Student: What surface does the binder cover on this target, a DUF4325 domain-containing protein from Cytophagales?

Tutor: A mostly helical face, where aromatic and aliphatic side chains lie among polar and charged ones. The structures here are computed, and every effect on binding is a judgment drawn from a model's rating of the interface, not a measurement.

Student: The target sequence is: MQTITLSEYGRVISESELGNQILEDINAMLIDNESIIIDFTDVISMATFCSKQIFGQLYISMTPQDFFKRITIKNASEDMRIIVRLGIEKALDDQS

The starting minibinder is: MTIEEKVQQGKTTEEGLEIFLELAKEYPILKKIYDEYAKTLSPDMAFARAILLFMFEVKDKYN

The two are predicted to dock like this:
């Protein structure tokens, strides 16, 4: 099992290029790992469009059931959990 | 449409269905959530919304 530590990308994640890089790195890790941990320790803020780029895209591309099985989110504040959910909701809204 | 009806019509991938059925056996609330969403949403969207609500509102996997 491998962990992606989001604070290594920045404590504030609000750049489109950063969202794209995080998604790319997650996808690369999933090639060799059945499940991974996404660790929010020390992440202060994430823009909703970055959450959509990362978690929204993962949820859609992996399917909801596979996302639930393979992705574990750790150490997210209540605010960060809300932002992750909002990013996924916005991606789902685009599909309907 | 119920999950059973969606399976009979081939609208759910085999892998996705197996994962959902395992979760629903362990967490019966998941099927209840899906059935409620399926009253107004397509089966695929009902699956997507039910899993999302279960993950973040029931708090079994994401603390």
């Amino acid at each position: 099992m491998q962990t992606i530590t989001l604070s290594e990308y920045g404590r504030v994640i609000s750049e489109s290029e950063l969202g794209n890089q995080i998604l790319e790195d997650i996808n690369a890790m999933l090639i060799d790992n059945e499940s991974i941990i996404i660790d929010f320790t020390d992440v202060i803020s994430m823009a909703t469009f970055c959450s959509k780029q990362i978690f929204g895209q993962l949820y859609i591309s992996m399917t909801p059931q596979d996302f639930f099985k393979r992705i574990t989110i750790k150490n997210a504040s209540e605010d960060m959990r809300i932002i992750v959910r909002l990013g996924i909701e916005k991606a789902l809204d685009d599909q309907s | 449409m119920t999950i059973e009806e969606k399976v009979q019509q081939g609208k759910t991938t085999e892998e996705g269905l197996e994962i959902f059925l395992e979760l629903a056996k362990e967490y019966p609330i998941l099927k209840k959530i899906y059935d409620e969403y399926a009253k107004t949403l397509s089966p695929d969207m009902a699956f997507a919304r039910a899993i999302l609500l279960f993950m973040f509102e029931v708090k079994d996997k994401y603390n």

How do they meet?

Tutor: Mainly through the binder's helix 4, which runs across the target from F68 to L92, with some contact from helix 2. This design is our baseline, and each candidate is built from and compared with the best design up to that point.

Student: What happens with R49T and L52F?

Tutor: That candidate is predicted to bind more weakly. In the baseline, helix 4's R49 rests on the target's L92 and forms a salt bridge with D93, while the binder's L52 lies against the target's R85 and I88. Threonine cannot make that bridge, and phenylalanine may be too bulky, but the model finds no reliable placement to examine.

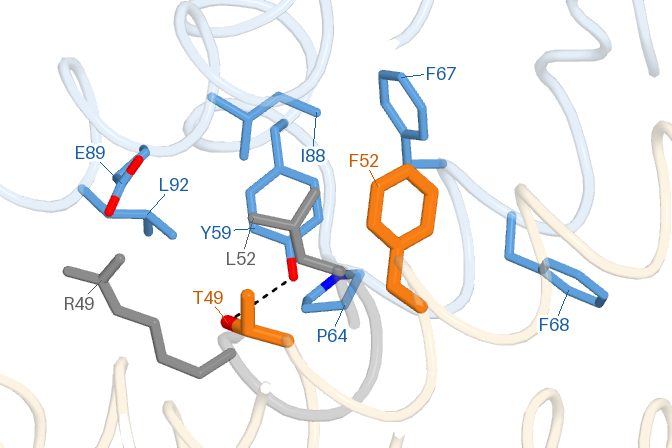
L52F and R49T near Y59, F68, I88 and L92, with old side chains gray, new ones orange and target residues blue. Each close-up shows one of several predicted models, with close polar atoms joined by dashes; the text follows the consensus of the predictions, so the two can differ.

Student: And Q8N with L52N?

Tutor: Computed binding goes down, and the placement is again uncertain. The binder's Q8, in helix 1, has no consistent target contact to lose. That makes L52N the likelier cause, since it would put a polar amide against the target's nonpolar I88.

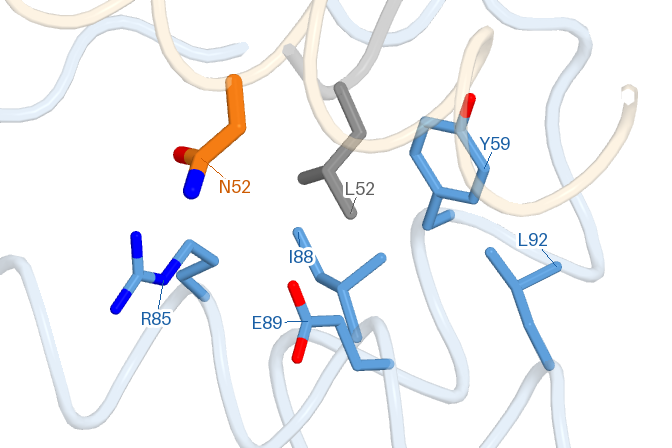
L52N beside the target's Y59, R85 and I88.

Student: What about V7L and T40K?

Tutor: This one is predicted to bind much more tightly and becomes the baseline. L7, in helix 1, only grazes the target's Q65, and helix 3's position 40 makes no lasting contact before or after. Yet the binder shifts: its Q8 meets the target's K69, and the backbone of loop residues G10 and T12 hydrogen-bonds to Q65. Some contacts go, including binder L23 against target F68. The benefit seems indirect, and neither mutation can be credited alone.

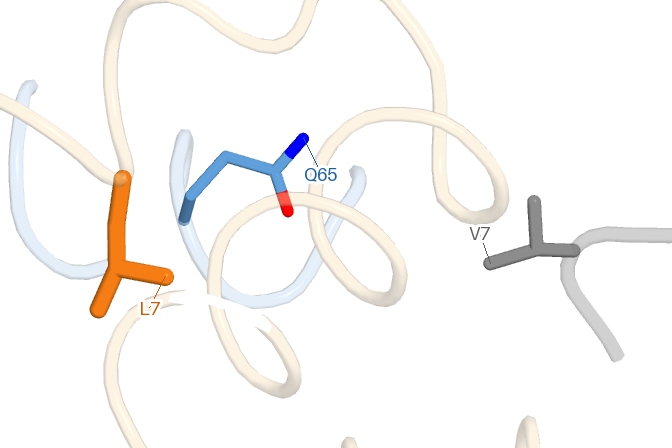
V7L near the target's Q65, with the old binder laid onto the new pose.

Student: How do L52V and F56D fare?

Tutor: The candidate is far less likely to bind, by the model, which cannot settle on a pose. The baseline's L52 touches the target's Y59, R85 and I88, and F56, a turn along helix 4, nestles among F68, I73, R81, V84 and R85. Valine has less reach, and aspartate would bring charge into a largely greasy pocket.

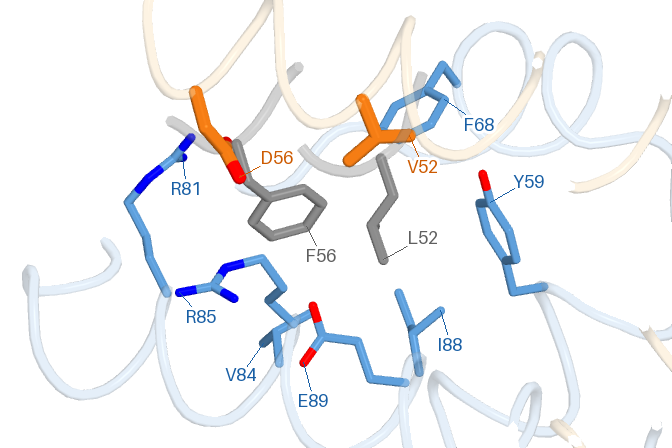
F56D and L52V near Y59, F68, V84 and I88, with the variant laid onto the earlier design's pose.

Student: And L52K with F56Y?

Tutor: Computed binding falls sharply, with no dependable pose. Lysine would place a charge by the target's I88 and the already positive R85. Tyrosine keeps the ring, but its hydroxyl may lack room or a partner. Either could be responsible.

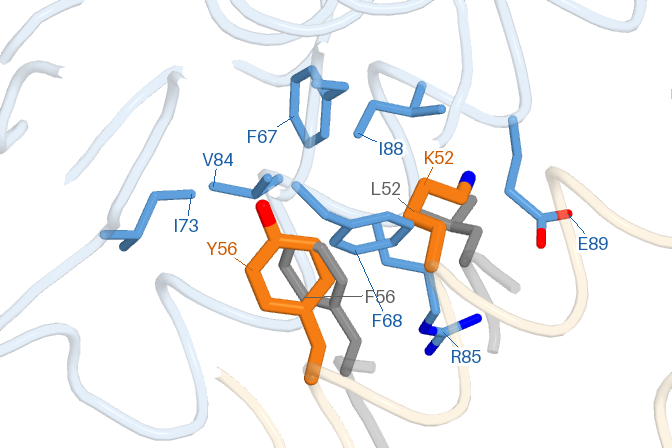
F56Y and L52K among the target's F68, I73, V84, R85 and I88.

Student: What do K6L and M45Q do?

Tutor: They are expected to hurt a great deal. Position 6, in helix 1, stays off the target. Helix 4's M45 lies against the target's L92, whereas glutamine hydrogen-bonds to that residue's backbone. The binder shifts and loses the contacts made by its Q8, G10 and T12, so the new bond appears to be poor compensation.

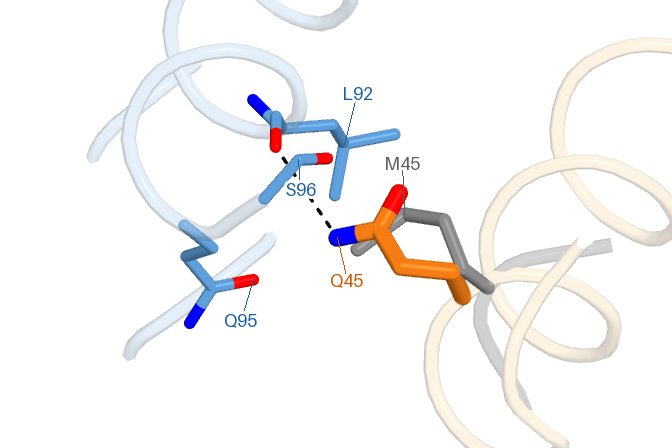
M45Q beside the target's L92, Q95 and S96.

Student: What about G10E and K11Q, in the binder's loop?

Tutor: That candidate is predicted to bind much more weakly. G10's backbone bond to the target's Q65 disappears, as does K11's light touch on T63 and Q65. Neither replacement holds a contact, and in the shifted pose the binder's Q8 and T12 let go too. Glycine permits backbone angles that glutamate resists, so the loop's shape may depend on it.

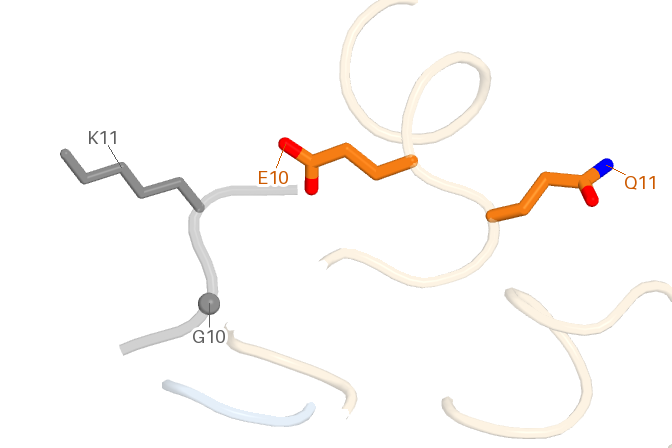
G10E and K11Q, with the old binder laid onto the new pose and no target residue close enough to draw.

Student: And R49N with I51D?

Tutor: Computed binding drops steeply, and the binder docks differently. Its R49 gives up the target's L92 and D93, and helix 4's I51 gives up P64, Q65 and F68. Instead, N49 bonds to the backbone of the target's I73, and D51 forms a salt bridge with R81. Those polar pairings probably cannot replace the lost nonpolar contact.

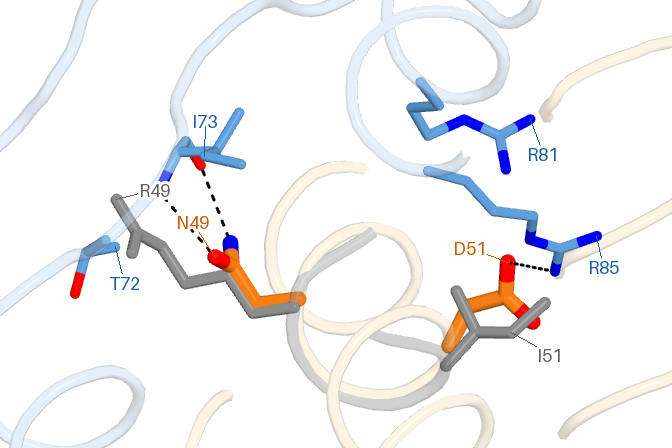
R49N and I51D near T72, I73, R81 and R85, with the old binder laid onto the new pose.

Student: How about F47V and R49K?

Tutor: The pair is expected to hurt. Lysine retains both arginine's contact with the target's L92 and its bridge to D93. But valine, on helix 4, no longer reaches the target's P64 as F47 does, and the binder's I51 loses Q65. The missing ring is the more plausible cause.

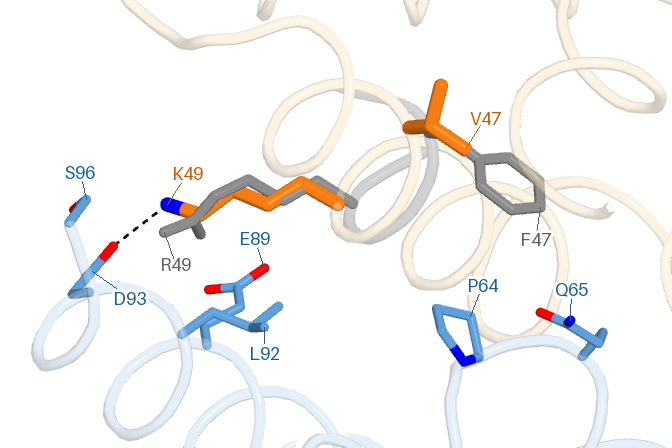
R49K and F47V near the target's P64, Q65, L92 and D93.

Student: What happens with F47Y and I51L?

Tutor: This candidate is predicted to bind more tightly, so it takes over as the baseline. Y47 keeps a ring against the target's P64 and adds a hydrogen bond to Q65. L51 covers P64, Q65 and F68 just as isoleucine does. The binder's Q8 also settles against F68 and bonds to its backbone. Adding polar bonds without sacrificing packing may explain the gain, though the mutations' shares are unknown.

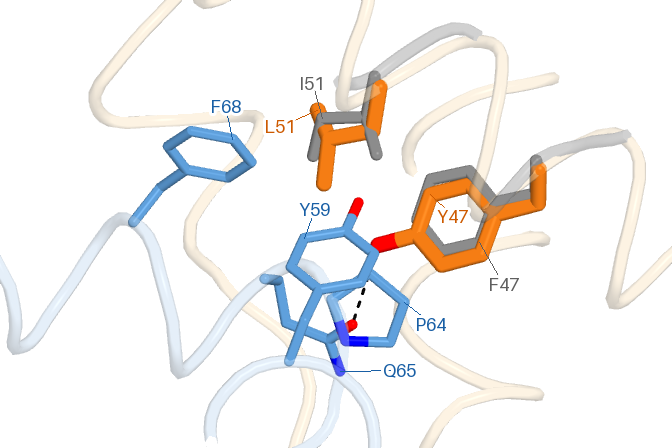
I51L and F47Y beside the target's Y59, P64, Q65 and F68.

Student: And K6Q with L51F?

Tutor: It is much less likely to bind, by the model. Position 6 remains off the interface, and F51 meets the same target residues as leucine. However, the binder's Q8 loses the target's F68 and K69, and its E15 comes near the like-charged D66. The larger ring may disturb the fit around it.

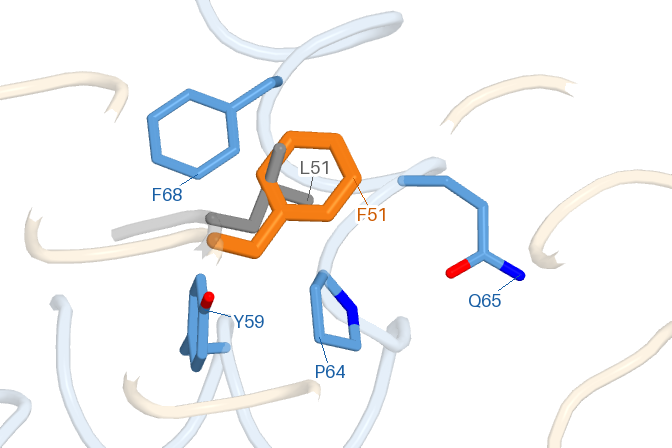
L51F beside the target's P64, Q65 and F68.

Student: What do L7F and L51P give?

Tutor: A large fall in computed binding. P51 only brushes the target's F68, while F7 now covers P64, Q65 and F68, leucine's former partners. The binder's M45 also leaves the target's L92. Proline lacks the backbone NH that a helix relies on, so it may distort helix 4.

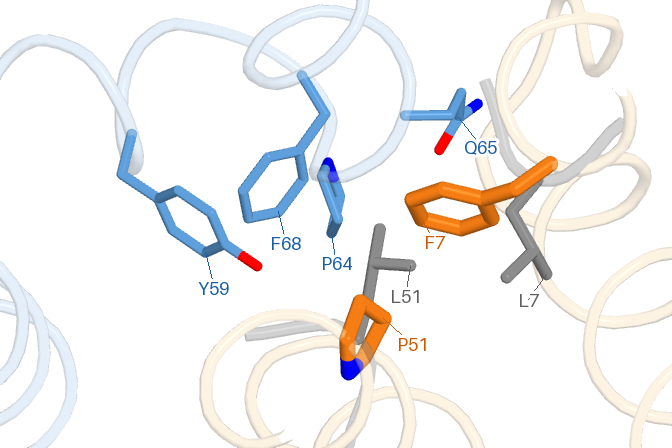
L51P and L7F near the target's P64, Q65 and F68.

Student: And L7Y with E57M?

Tutor: They are expected to hurt badly. Helix 4's E57 lies against the target's R85 and forms a salt bridge with it, which uncharged methionine cannot do. Neither M57 nor Y7 keeps a stable contact, the binder shifts, and its Q8 leaves the target's F68 and K69. Both the lost charge and the bulkier ring could contribute.

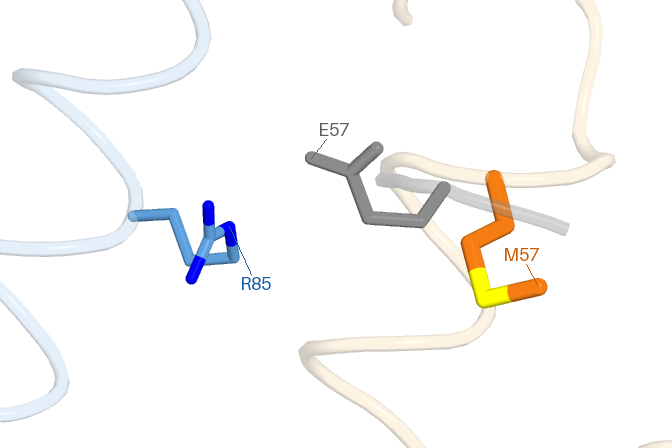
E57M beside the target's R85.

Student: What about T13V and A48M?

Tutor: Computed binding stays about level, so the baseline stands. V13, in helix 2, rests on the target's T63, which threonine only skims. On helix 4, M48 keeps alanine's backbone bond to the target's Y59 and adds packing against Y59, P64 and L92, while the binder's F56 loses I73. There seems to be room here, but filling it brings no clear net gain.

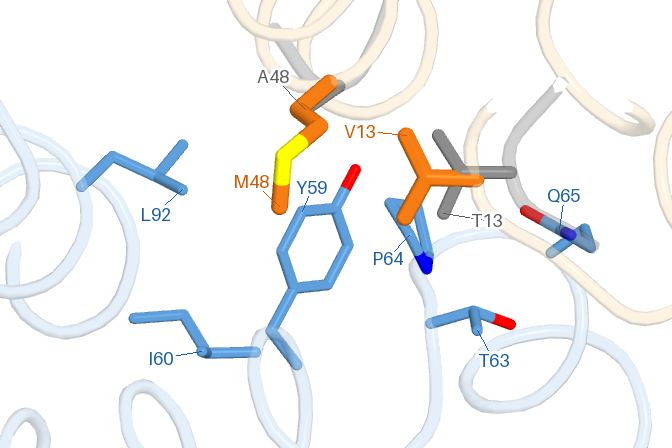
A48M and T13V near the target's Y59, T63, P64 and L92.

Student: How do A48E and F56I compare?

Tutor: That candidate is predicted to bind far more weakly. E48 hydrogen-bonds to the target's Y59 and touches L92. I56 keeps most of phenylalanine's partners but misses I73. Meanwhile the binder's M45 loses L92, and Y47 and L51 lose their packing against P64. A charge amid nonpolar neighbors, or a smaller anchor, may unseat the helix.

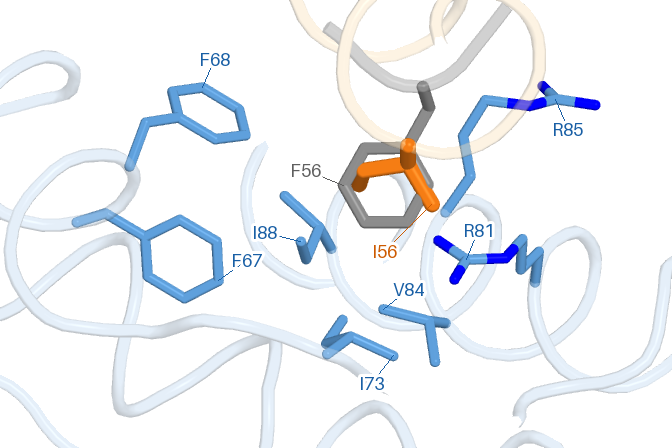
F56I among the target's F68, I73, R81, V84 and R85.

Student: And R49M with L51N?

Tutor: Computed binding goes down a long way. M49 still touches the target's L92 but cannot pair with D93. N51 hydrogen-bonds to the target's Y59 and the backbone of P64, yet no longer covers Q65 or F68. The new bonds seem a poor trade for a salt bridge and nonpolar cover.

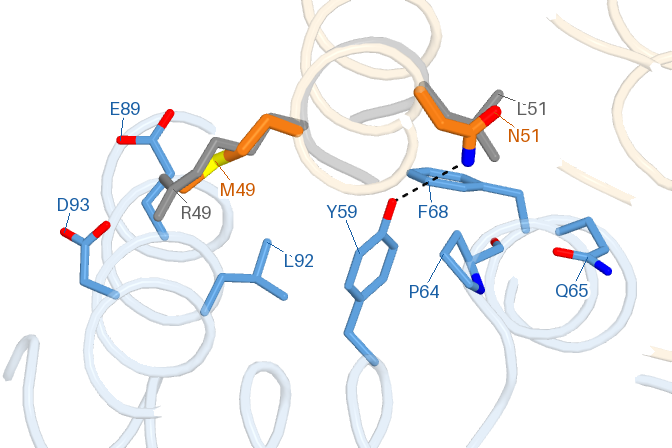
L51N and R49M near the target's Y59, P64, F68, L92 and D93.

Student: What happens with L52H and F56K?

Tutor: The candidate is far less likely to bind, by the model, and has no trustworthy pose. Histidine would bring polarity to the target's I88, and lysine a positive charge near R81 and R85. Removing both hydrophobic anchors probably leaves too little to hold helix 4.

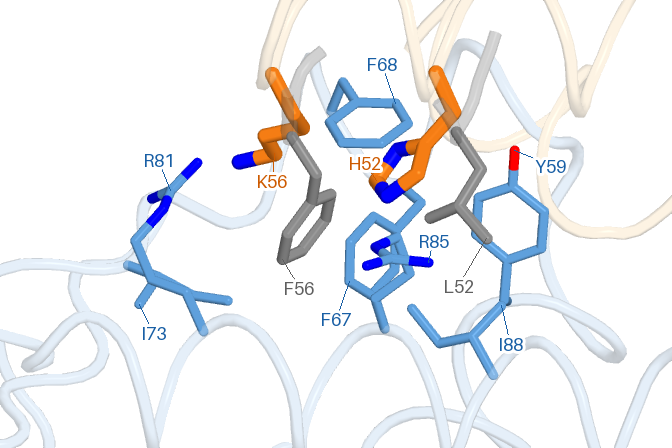
F56K and L52H near F68, R81, R85 and I88, with the variant laid onto the earlier design's pose.

Student: And L7S with M45I?

Tutor: They are expected to hurt severely, and no convincing placement emerges. L7 hardly meets the target's Q65, so any role it has may lie within the binder. Branched isoleucine may fit the target's L92 less well than flexible methionine. Without a pose, the cause stays open.

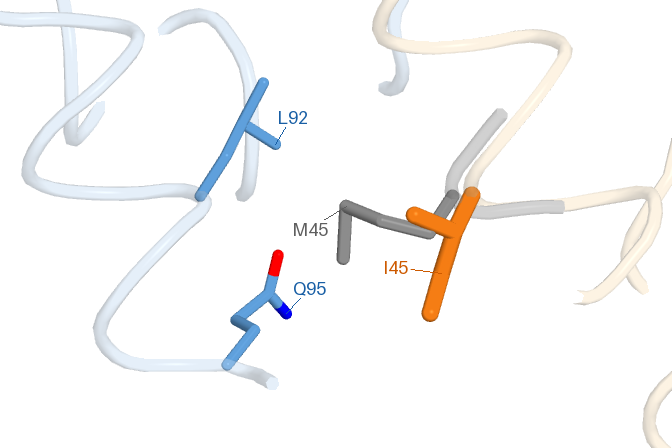
M45I beside the target's L92 and Q95.

Student: Which design is best overall?

Tutor: The one carrying V7L, T40K, F47Y and I51L. It is predicted to bind much more tightly than the start, with a confidently modelled interface.

Its sequence is: MTIEEKLQQGKTTEEGLEIFLELAKEYPILKKIYDEYAKKLSPDMAYARALLLFMFEVKDKYN

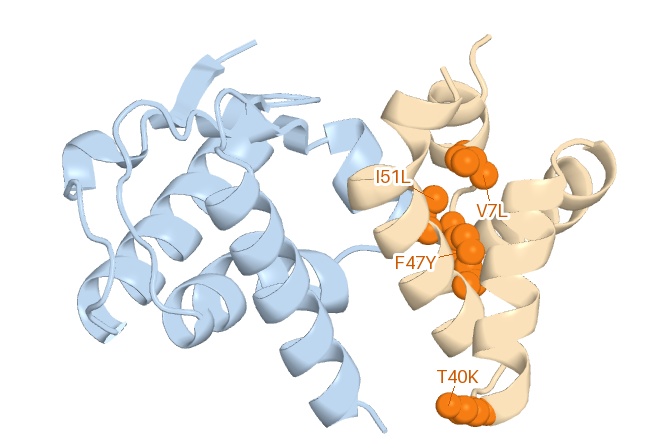
The final complex, with the target pale blue, the binder pale orange and side chains that differ from the start as orange spheres.

Student: So what does this target want from a binder?

Tutor: The predictions favor a hydrophobic stripe along helix 4: L51 and M55 against the target's F68, L52 against Y59 and I88, F56 among F68, I73 and V84, and M45 on L92. At the edges, they favor binder R49 pairing with target D93, binder E57 with target R85, and a tyrosine at 47 that covers P64 while bonding to Q65.

They also favor keeping the binder's Q8 against the target's F68 and K69, and the backbone of G10 and T12 bonded to Q65. Leucine at binder position 7 may support that arrangement.

Avoid polar or charged replacements in the stripe, extra bulk or proline at 51, and loss of the salt bridges. Mutations come in pairs here, so these preferences are inferences, but the predictions consistently disfavor trading hydrophobic packing for a new hydrogen bond.